The target is a putative gamma-glutamylcyclotransferase from Letharia, and the sequence used here may be just one domain of it. Its binding site runs from a patch rich in basic side chains, across a stretch of aromatic ones, to an acidic far end.

Target sequence: MAPNLLSGEEVYGQPIHRQYSTDTFPRPYFFYGSLMDPQRLSEILRSDIKHLPSLRSAHTIGYRCKLWGPYPALVYAPDAVTHGMVLEMQDEKQVERLQHYETSNYRVQACTLRFEDGSEARGETFMWDGEEGELREGSFDLKAWQSLEYGGHAVHGDITGAWQAEVPT

Starting minibinder, 65 residues: NELSPEELDDARQDAIITLTRMAEYTQQRISFSLSSGDTSEENRQKIIENIELLKEIKALLEILQ

Predicted structure:
Amino acid sequence: MAPNLLSGEEVYGQPIHRQYSTDTFPRPYFFYGSLMDPQRLSEILRSDIKHLPSLRSAHTIGYRCKLWGPYPALVYAPDAVTHGMVLEMQDEKQVERLQHYETSNYRVQACTLRFEDGSEARGETFMWDGEEGELREGSFDLKAWQSLEYGGHAVHGDITGAWQAEVPT
Amino acid sequence: NELSPEELDDARQDAIITLTRMAEYTQQRISFSLSSGDTSEENRQKIIENIELLKEIKALLEILQ
């Protein structure tokens, strides 16, 4: 009997390429670039930041972050982790708005999320879907990006430290 | 039959978001192609096509904004 190419099962060491997700909400989405910025995320989702669910620090397993020029891009790397932020999408409209922002250079990919408390969840992220030969080594710096985008002025939540600043002890 | 004012504004905002990001990505592809060291006719034509695409995207953005 021929192998079943439509199994839907994740192959060991490689994430499934399928954009398939459940029809249920909320869905955790993992961000590792400009969407970690609360102001940008609020703008793209067209939601007031105070009405969004809490962003949670997390990492995803089996992906590493590279750069496409100034843009971060996840690629498959079975022994790697990438740190970022998770927000639960509440409906399909929010997912559609993210896809408009990421365009066709990225695709939705299922991922494993690990949170700071040690818990795990299944979620989704935007994986690079362009030519890998255009990627180079490097890292995304959210504060540098915010400085270029906003001239270094306050980002929503920046003064409070809720989204990105560490509270010193 | 006709889109409501809200539906029209939503579609306009979706288009602005997508076109803005496409312009940024087209600029990045131009930059990559120029710095690649590739002197082929194929690469030169890709640069030309992306420059024309960028002009079209910016014209559409000006209409929508």

The binder meets the site with its first helix. At one end, its D10 and D14 pair with the target's R46. In the middle, its I17, R21 and Y25 lie along the target's I44, Y101, Y71 and W68, and at the other end its R29 and F32 reach the target's E134. All structures and binding changes here are computed predictions, not measurements. Every swap is in the binder, and each mutant is built on and compared with the current lead, the best design so far.

## Mutant 1: E24K

E24K is predicted to bind about as well as the starting design. The binder's E24 only grazes the target's Y71, whereas lysine forms a salt bridge with the target's E149. The binder's R21 meanwhile loses its packing on Y71, which may offset the new pairing. The swap is not kept.

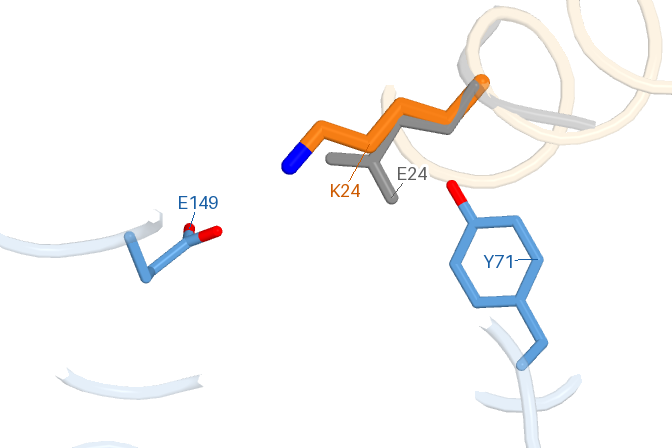
E24K beside the target's Y71 and E149, with the old side chain gray, the new one orange and target residues blue. The close-ups each come from a single predicted structure, whose polar contacts are dashed; the text follows the consensus of the predictions, so the two can differ.

## Mutant 2: F32Y/L53K/E56V

F32Y/L53K/E56V probably improves binding, according to the prediction. Tyrosine 32 rests against the target's E134 as phenylalanine did, and positions 53 and 56, on the second helix, make no lasting target contact before or after. The binder's Q13 and R21 even lose packing on the target's R46 and Y71, respectively. The contacts leave the gain unexplained, and no single swap can be credited. All three enter the current lead.

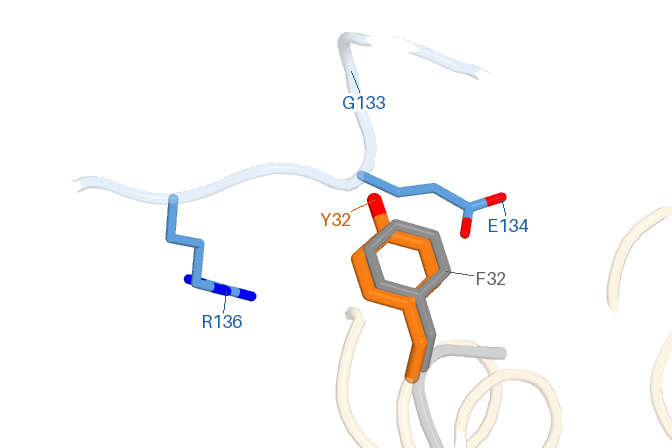
F32Y near the target's G133, E134 and R136.

## Mutant 3: E24K

On this new background, the predicted grip of E24K loosens sharply. Instead of pairing with the target's E149, the lysine sits near the target's R40, as does the binder's R21, which loses its hydrogen bond to the backbone of the target's Y101. Crowded positive charges may be responsible. The same swap can fare differently in closely related designs.

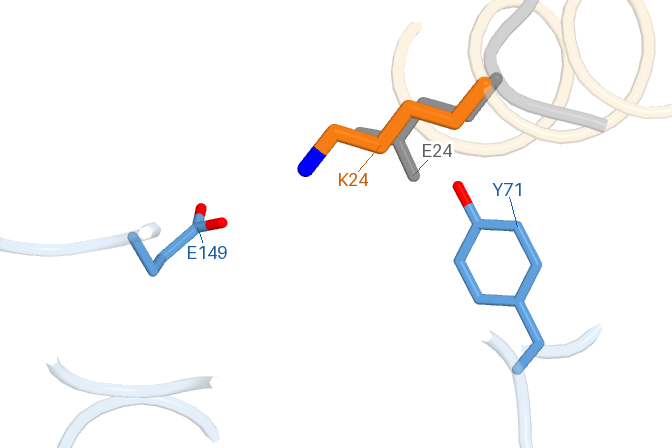
E24K with the target's Y71 and E149.

## Mutant 4: D14R/R29H/Y32F

Against the current lead, D14R/R29H/Y32F is predicted to be far weaker, with no reliable placement on the target. In the lead, the binder's D14 pairs with the target's R46, while its R29 packs on W68, hydrogen-bonds to N105 and pairs with E134. Arginine at 14 would face a like charge, and histidine at 29 is shorter and mostly neutral. Either could be costly, but their effects cannot be separated from each other or from Y32F.

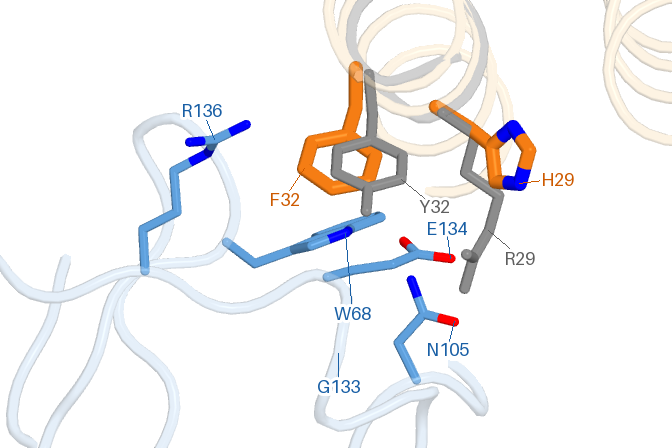
R29H/Y32F laid onto the earlier design's pose, near the target's W68, N105 and E134.

## Mutant 5: D14E/I17M/Q28R

D14E/I17M/Q28R probably impairs binding severely, and the prediction settles on no dependable pose. The swaps lengthen the acid that pairs with the target's R46, replace the branched side chain on its I44 and Y101 with a flexible one, and put a charge beside its W68 and Y71. Which of these matters is unknown.

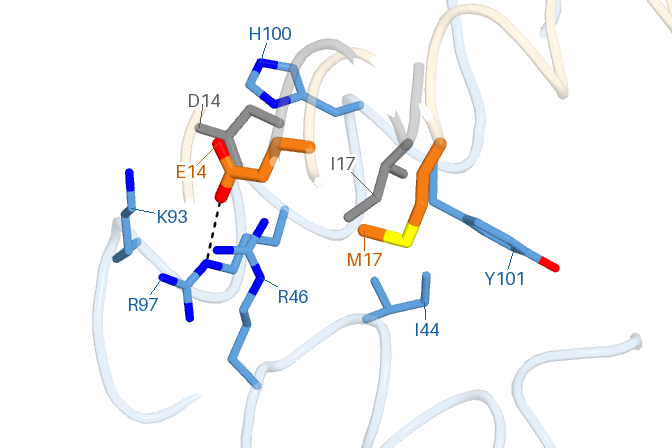
D14E/I17M with the target's I44, R46, H100 and Y101.

## Mutant 6: D10I/D14E/R21L

The modelled grip of D10I/D14E/R21L loosens greatly, again without a trustworthy pose. In the lead, the binder's D10 forms salt bridges with the target's R46, K93 and R97, and its R21 hydrogen-bonds to the target's S34 and Y101. Isoleucine and leucine side chains can do neither job. That is a plausible cause, though D14E may contribute.

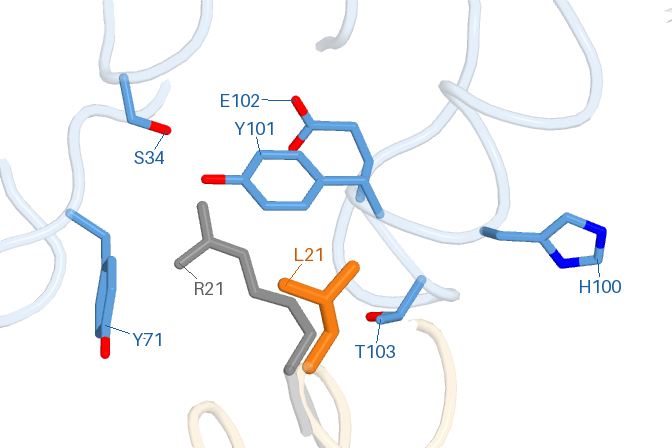
R21L laid onto the earlier design's pose, near the target's S34, Y101 and T103.

## Mutant 7: Y32K

Y32K comes out far weaker than the current lead in predicted binding. Lysine might seem a natural partner for the target's E134, but it hydrogen-bonds to that residue's backbone and forms no salt bridge. The ring's packing disappears, the binder shifts, and its Y25 loses the target's Y106. A broad ring appears to seat this end of the helix better than a flexible charge.

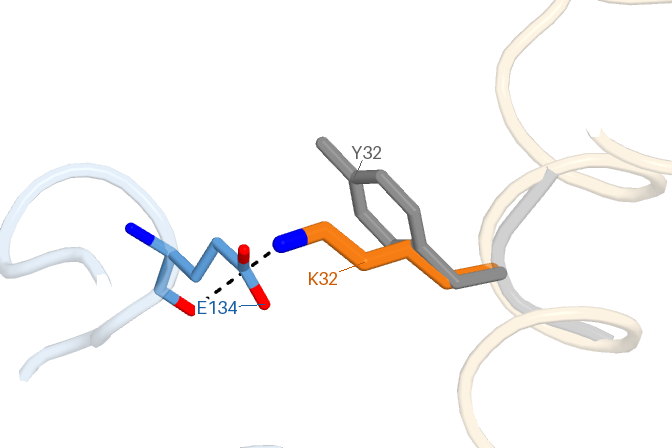
Y32K at the target's E134, with the old binder laid onto the new pose.

## Mutant 8: D10F/Q13R/Y25W

D10F/Q13R/Y25W is expected to impair binding heavily, and its position on the target is uncertain. It removes the acid from the target's basic patch and adds arginine where the binder's Q13 brushed the target's R46. It also enlarges the ring nestled among the target's W68, Y71, T103, N105 and Y106. With these changes combined, tryptophan cannot be judged alone.

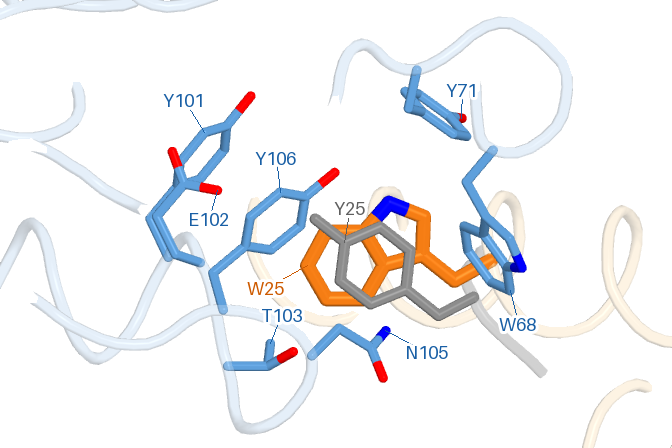
Y25W among the target's W68, Y71, T103, N105 and Y106.

## Mutant 9: I17M/E24Q/Y25R

The predicted grip of I17M/E24Q/Y25R loosens. Arginine 25 keeps most of the tyrosine's neighbors and adds a salt bridge and a backbone hydrogen bond with the target's E102. Methionine 17 keeps the target's I44 but trades Y101 for R46, and glutamine 24 still only skims Y71. The binder's D14 and T18 lose contacts with the target's H100, so the new polar contacts may come at the expense of the fit along the helix.

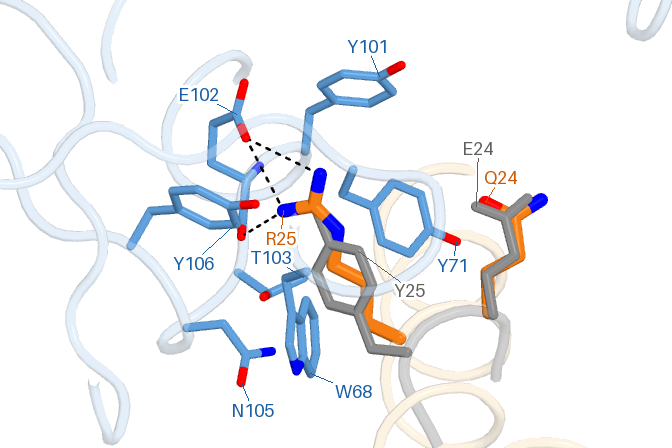
Y25R/E24Q near the target's W68, Y71, E102 and Y106.

## Mutant 10: Y25I

Compared with the current lead, Y25I is far weaker in the prediction. Isoleucine still touches the target's W68 and Y71 but no longer its T103, N105 or Y106. The binder shifts, its I17 leaves the target's Y101, and its D14 and T18 lose contacts with H100. Hydrophobicity alone seems insufficient here, perhaps because a short, branched side chain cannot span the pocket.

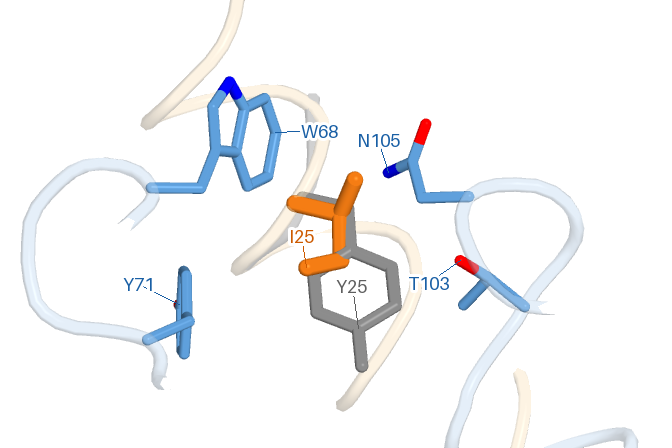
Y25I with the target's W68, Y71, T103 and N105, the old binder laid onto the new pose.

## Mutant 11: D10E/T18S/Y32F

D10E/T18S/Y32F probably weakens binding in the modelled complex. Glutamate 10 keeps the salt bridges to the target's R46 and R97 but merely packs against K93. Serine 18 hydrogen-bonds to the backbone of the target's H100 but not to its ring, and phenylalanine 32 still rests on E134. These small losses may add up.

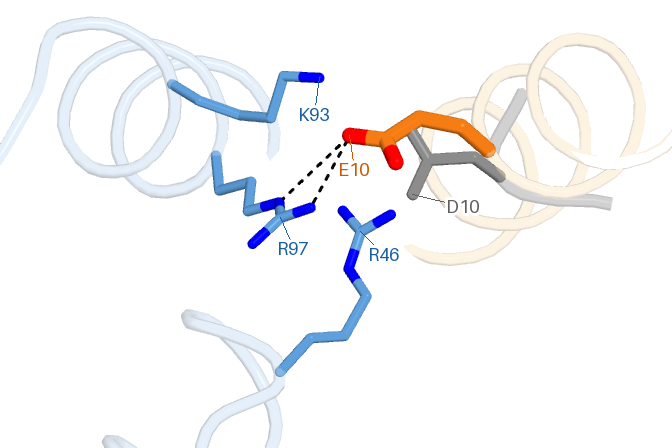
D10E facing the target's R46, K93 and R97.

## Mutant 12: Y25F

With Y25F, the predicted grip tightens. Phenylalanine packs against the same target residues as tyrosine: W68, Y71, T103, N105 and Y106. The hydroxyl had no hydrogen bond to the target, so removing it may spare the cost of burying a polar group while preserving the ring's fit. The binder's Q13 regains the target's R46, while its R21 loses packing on T103 and its bond to the Y101 side chain. Y25F joins the current lead.

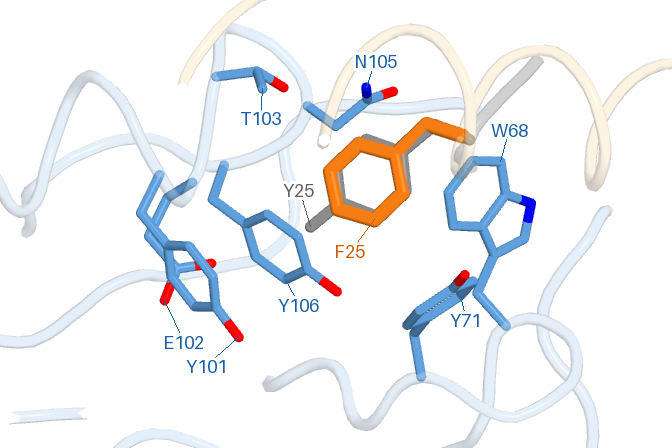
Y25F among the target's W68, Y71, T103, N105 and Y106.

## Mutant 13: T18S

T18S and the current lead are roughly equivalent in predicted binding. Serine gives up threonine's hydrogen bonds to the target's H100 and simply packs there. In possible compensation, the binder's R21 recovers its bond to the target's Y101 side chain, and its R21 and M22 pack on T103. The lead keeps threonine.

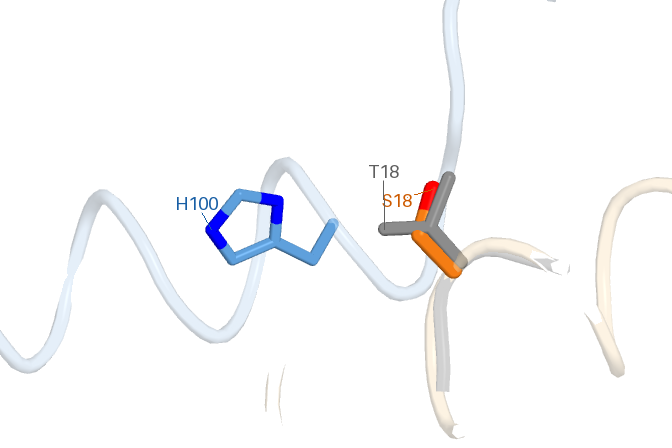
T18S beside the target's H100.

## Mutant 14: F25Q

F25Q is predicted to impair binding greatly. Glutamine hydrogen-bonds to the target's T103 and N105 and still packs on W68 and Y71, but it loses Y106. Farther along, the binder's I17 leaves the target's I44. New hydrogen bonds apparently cannot replace a flat ring in this aromatic pocket.

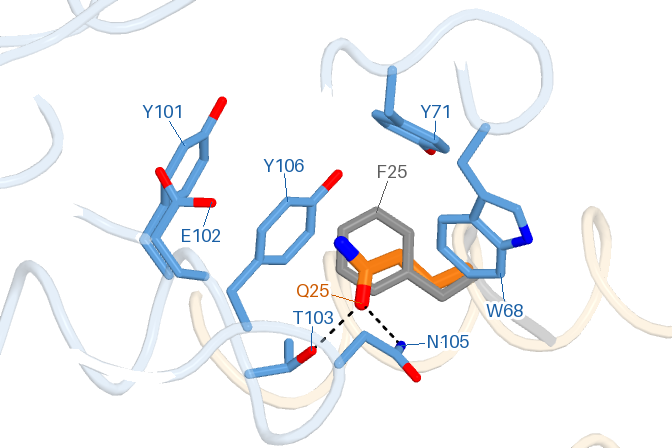
F25Q among the target's W68, Y71, T103, N105 and Y106.

## Mutant 15: E24N

The computed grip of E24N loosens sharply. Asparagine, like glutamate, hardly meets the target's Y71, so direct contacts do not explain the drop. Elsewhere, the binder's R21 gains a salt bridge with the target's E102, while its D14, I17 and T18 each lose a contact with H100. The acid may help indirectly, though the starting design tolerated lysine here.

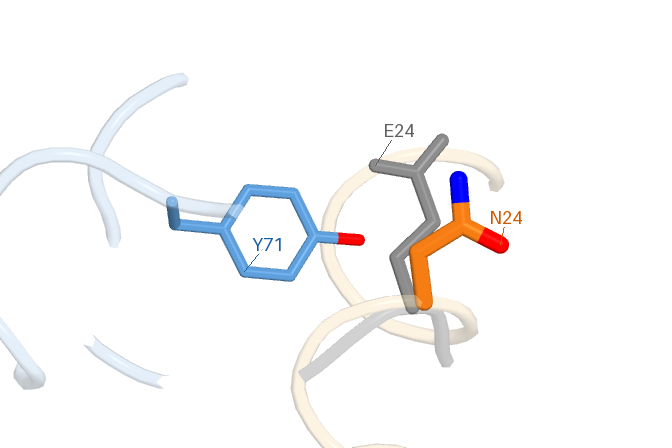
E24N near the target's Y71.

## Mutant 16: I17W

I17W is predicted to bind about as well as the current lead. Tryptophan keeps the target's I44 and Y101 and reaches R40 and E43, but gives up H100, with which the binder's D14 and T18 also lose contacts. There seems to be room for a large hydrophobic side chain, but no net benefit, and isoleucine stays.

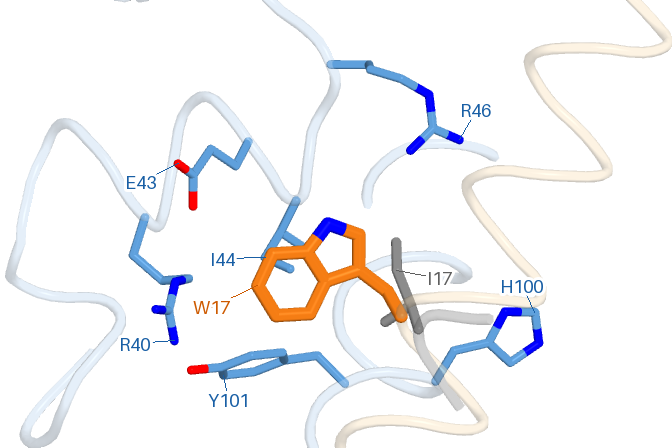
I17W with the target's R40, E43, I44, H100 and Y101.

## Mutant 17: D14E/I17A/E24F

D14E/I17A/E24F probably impairs binding severely, with no credible pose predicted. Alanine removes most of the side chain that covered the target's I44, H100 and Y101, while phenylalanine replaces the acid near Y71. Every mutant carrying D14E lacks a reliable pose, which casts suspicion on lengthening the partner of the target's R46, but that swap is never tested alone.

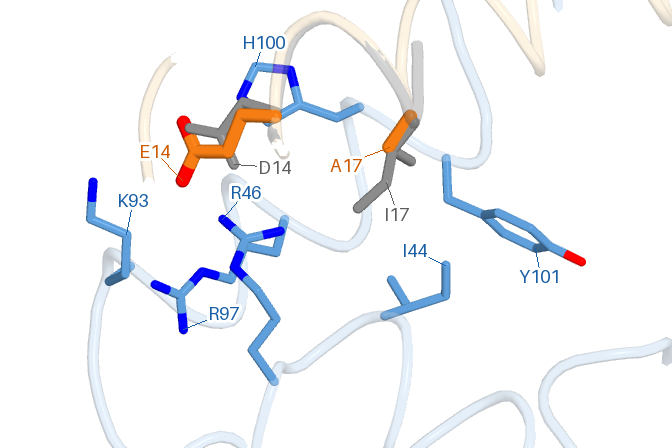
D14E/I17A laid onto the earlier design's pose, near the target's I44, R46, H100 and Y101.

## The final design

The best design is mutant 12, which carries Y25F/F32Y/L53K/E56V. It is predicted to bind far better than the start, with a confidently modelled interface.

Final sequence: NELSPEELDDARQDAIITLTRMAEFTQQRISYSLSSGDTSEENRQKIIENIEKLKVIKALLEILQ

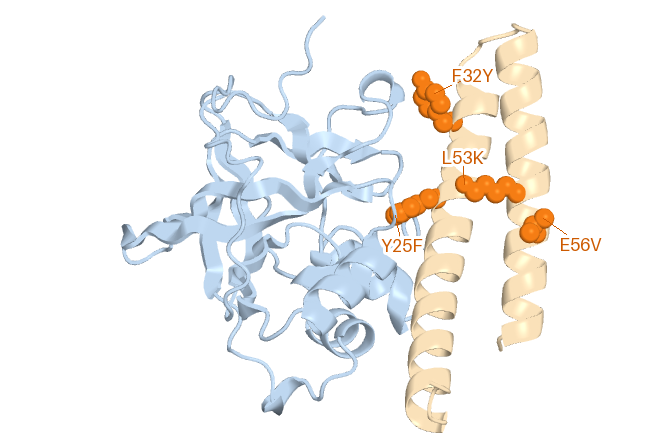
The final complex, with the target pale blue, the binder pale orange and the side chains that differ from the start as orange spheres.

## What this target wants

The predictions favor a helix with acids at one end and aromatic rings toward the other. The clearest preference is for phenylalanine at binder position 25, in the pocket around the target's W68, Y71 and Y106. Tyrosine comes next, while isoleucine and glutamine fare much worse. At 32, a ring against the target's E134 is favored over lysine.

The best designs also keep aspartates at 10 and 14 facing the target's basic patch, R21 on the target's Y101, and R29 between its W68 and E134, although these are changed only in combination with other swaps. Position 17 accepts isoleucine or tryptophan over the target's I44 and Y101, and position 18 accepts threonine or serine beside its H100. Glutamate is the safest choice at 24 despite its slight contact.

The predictions argue against placing positive charge near the target's R40 or R46, stripping the acids from the helix, or trading ring packing for extra polar contacts.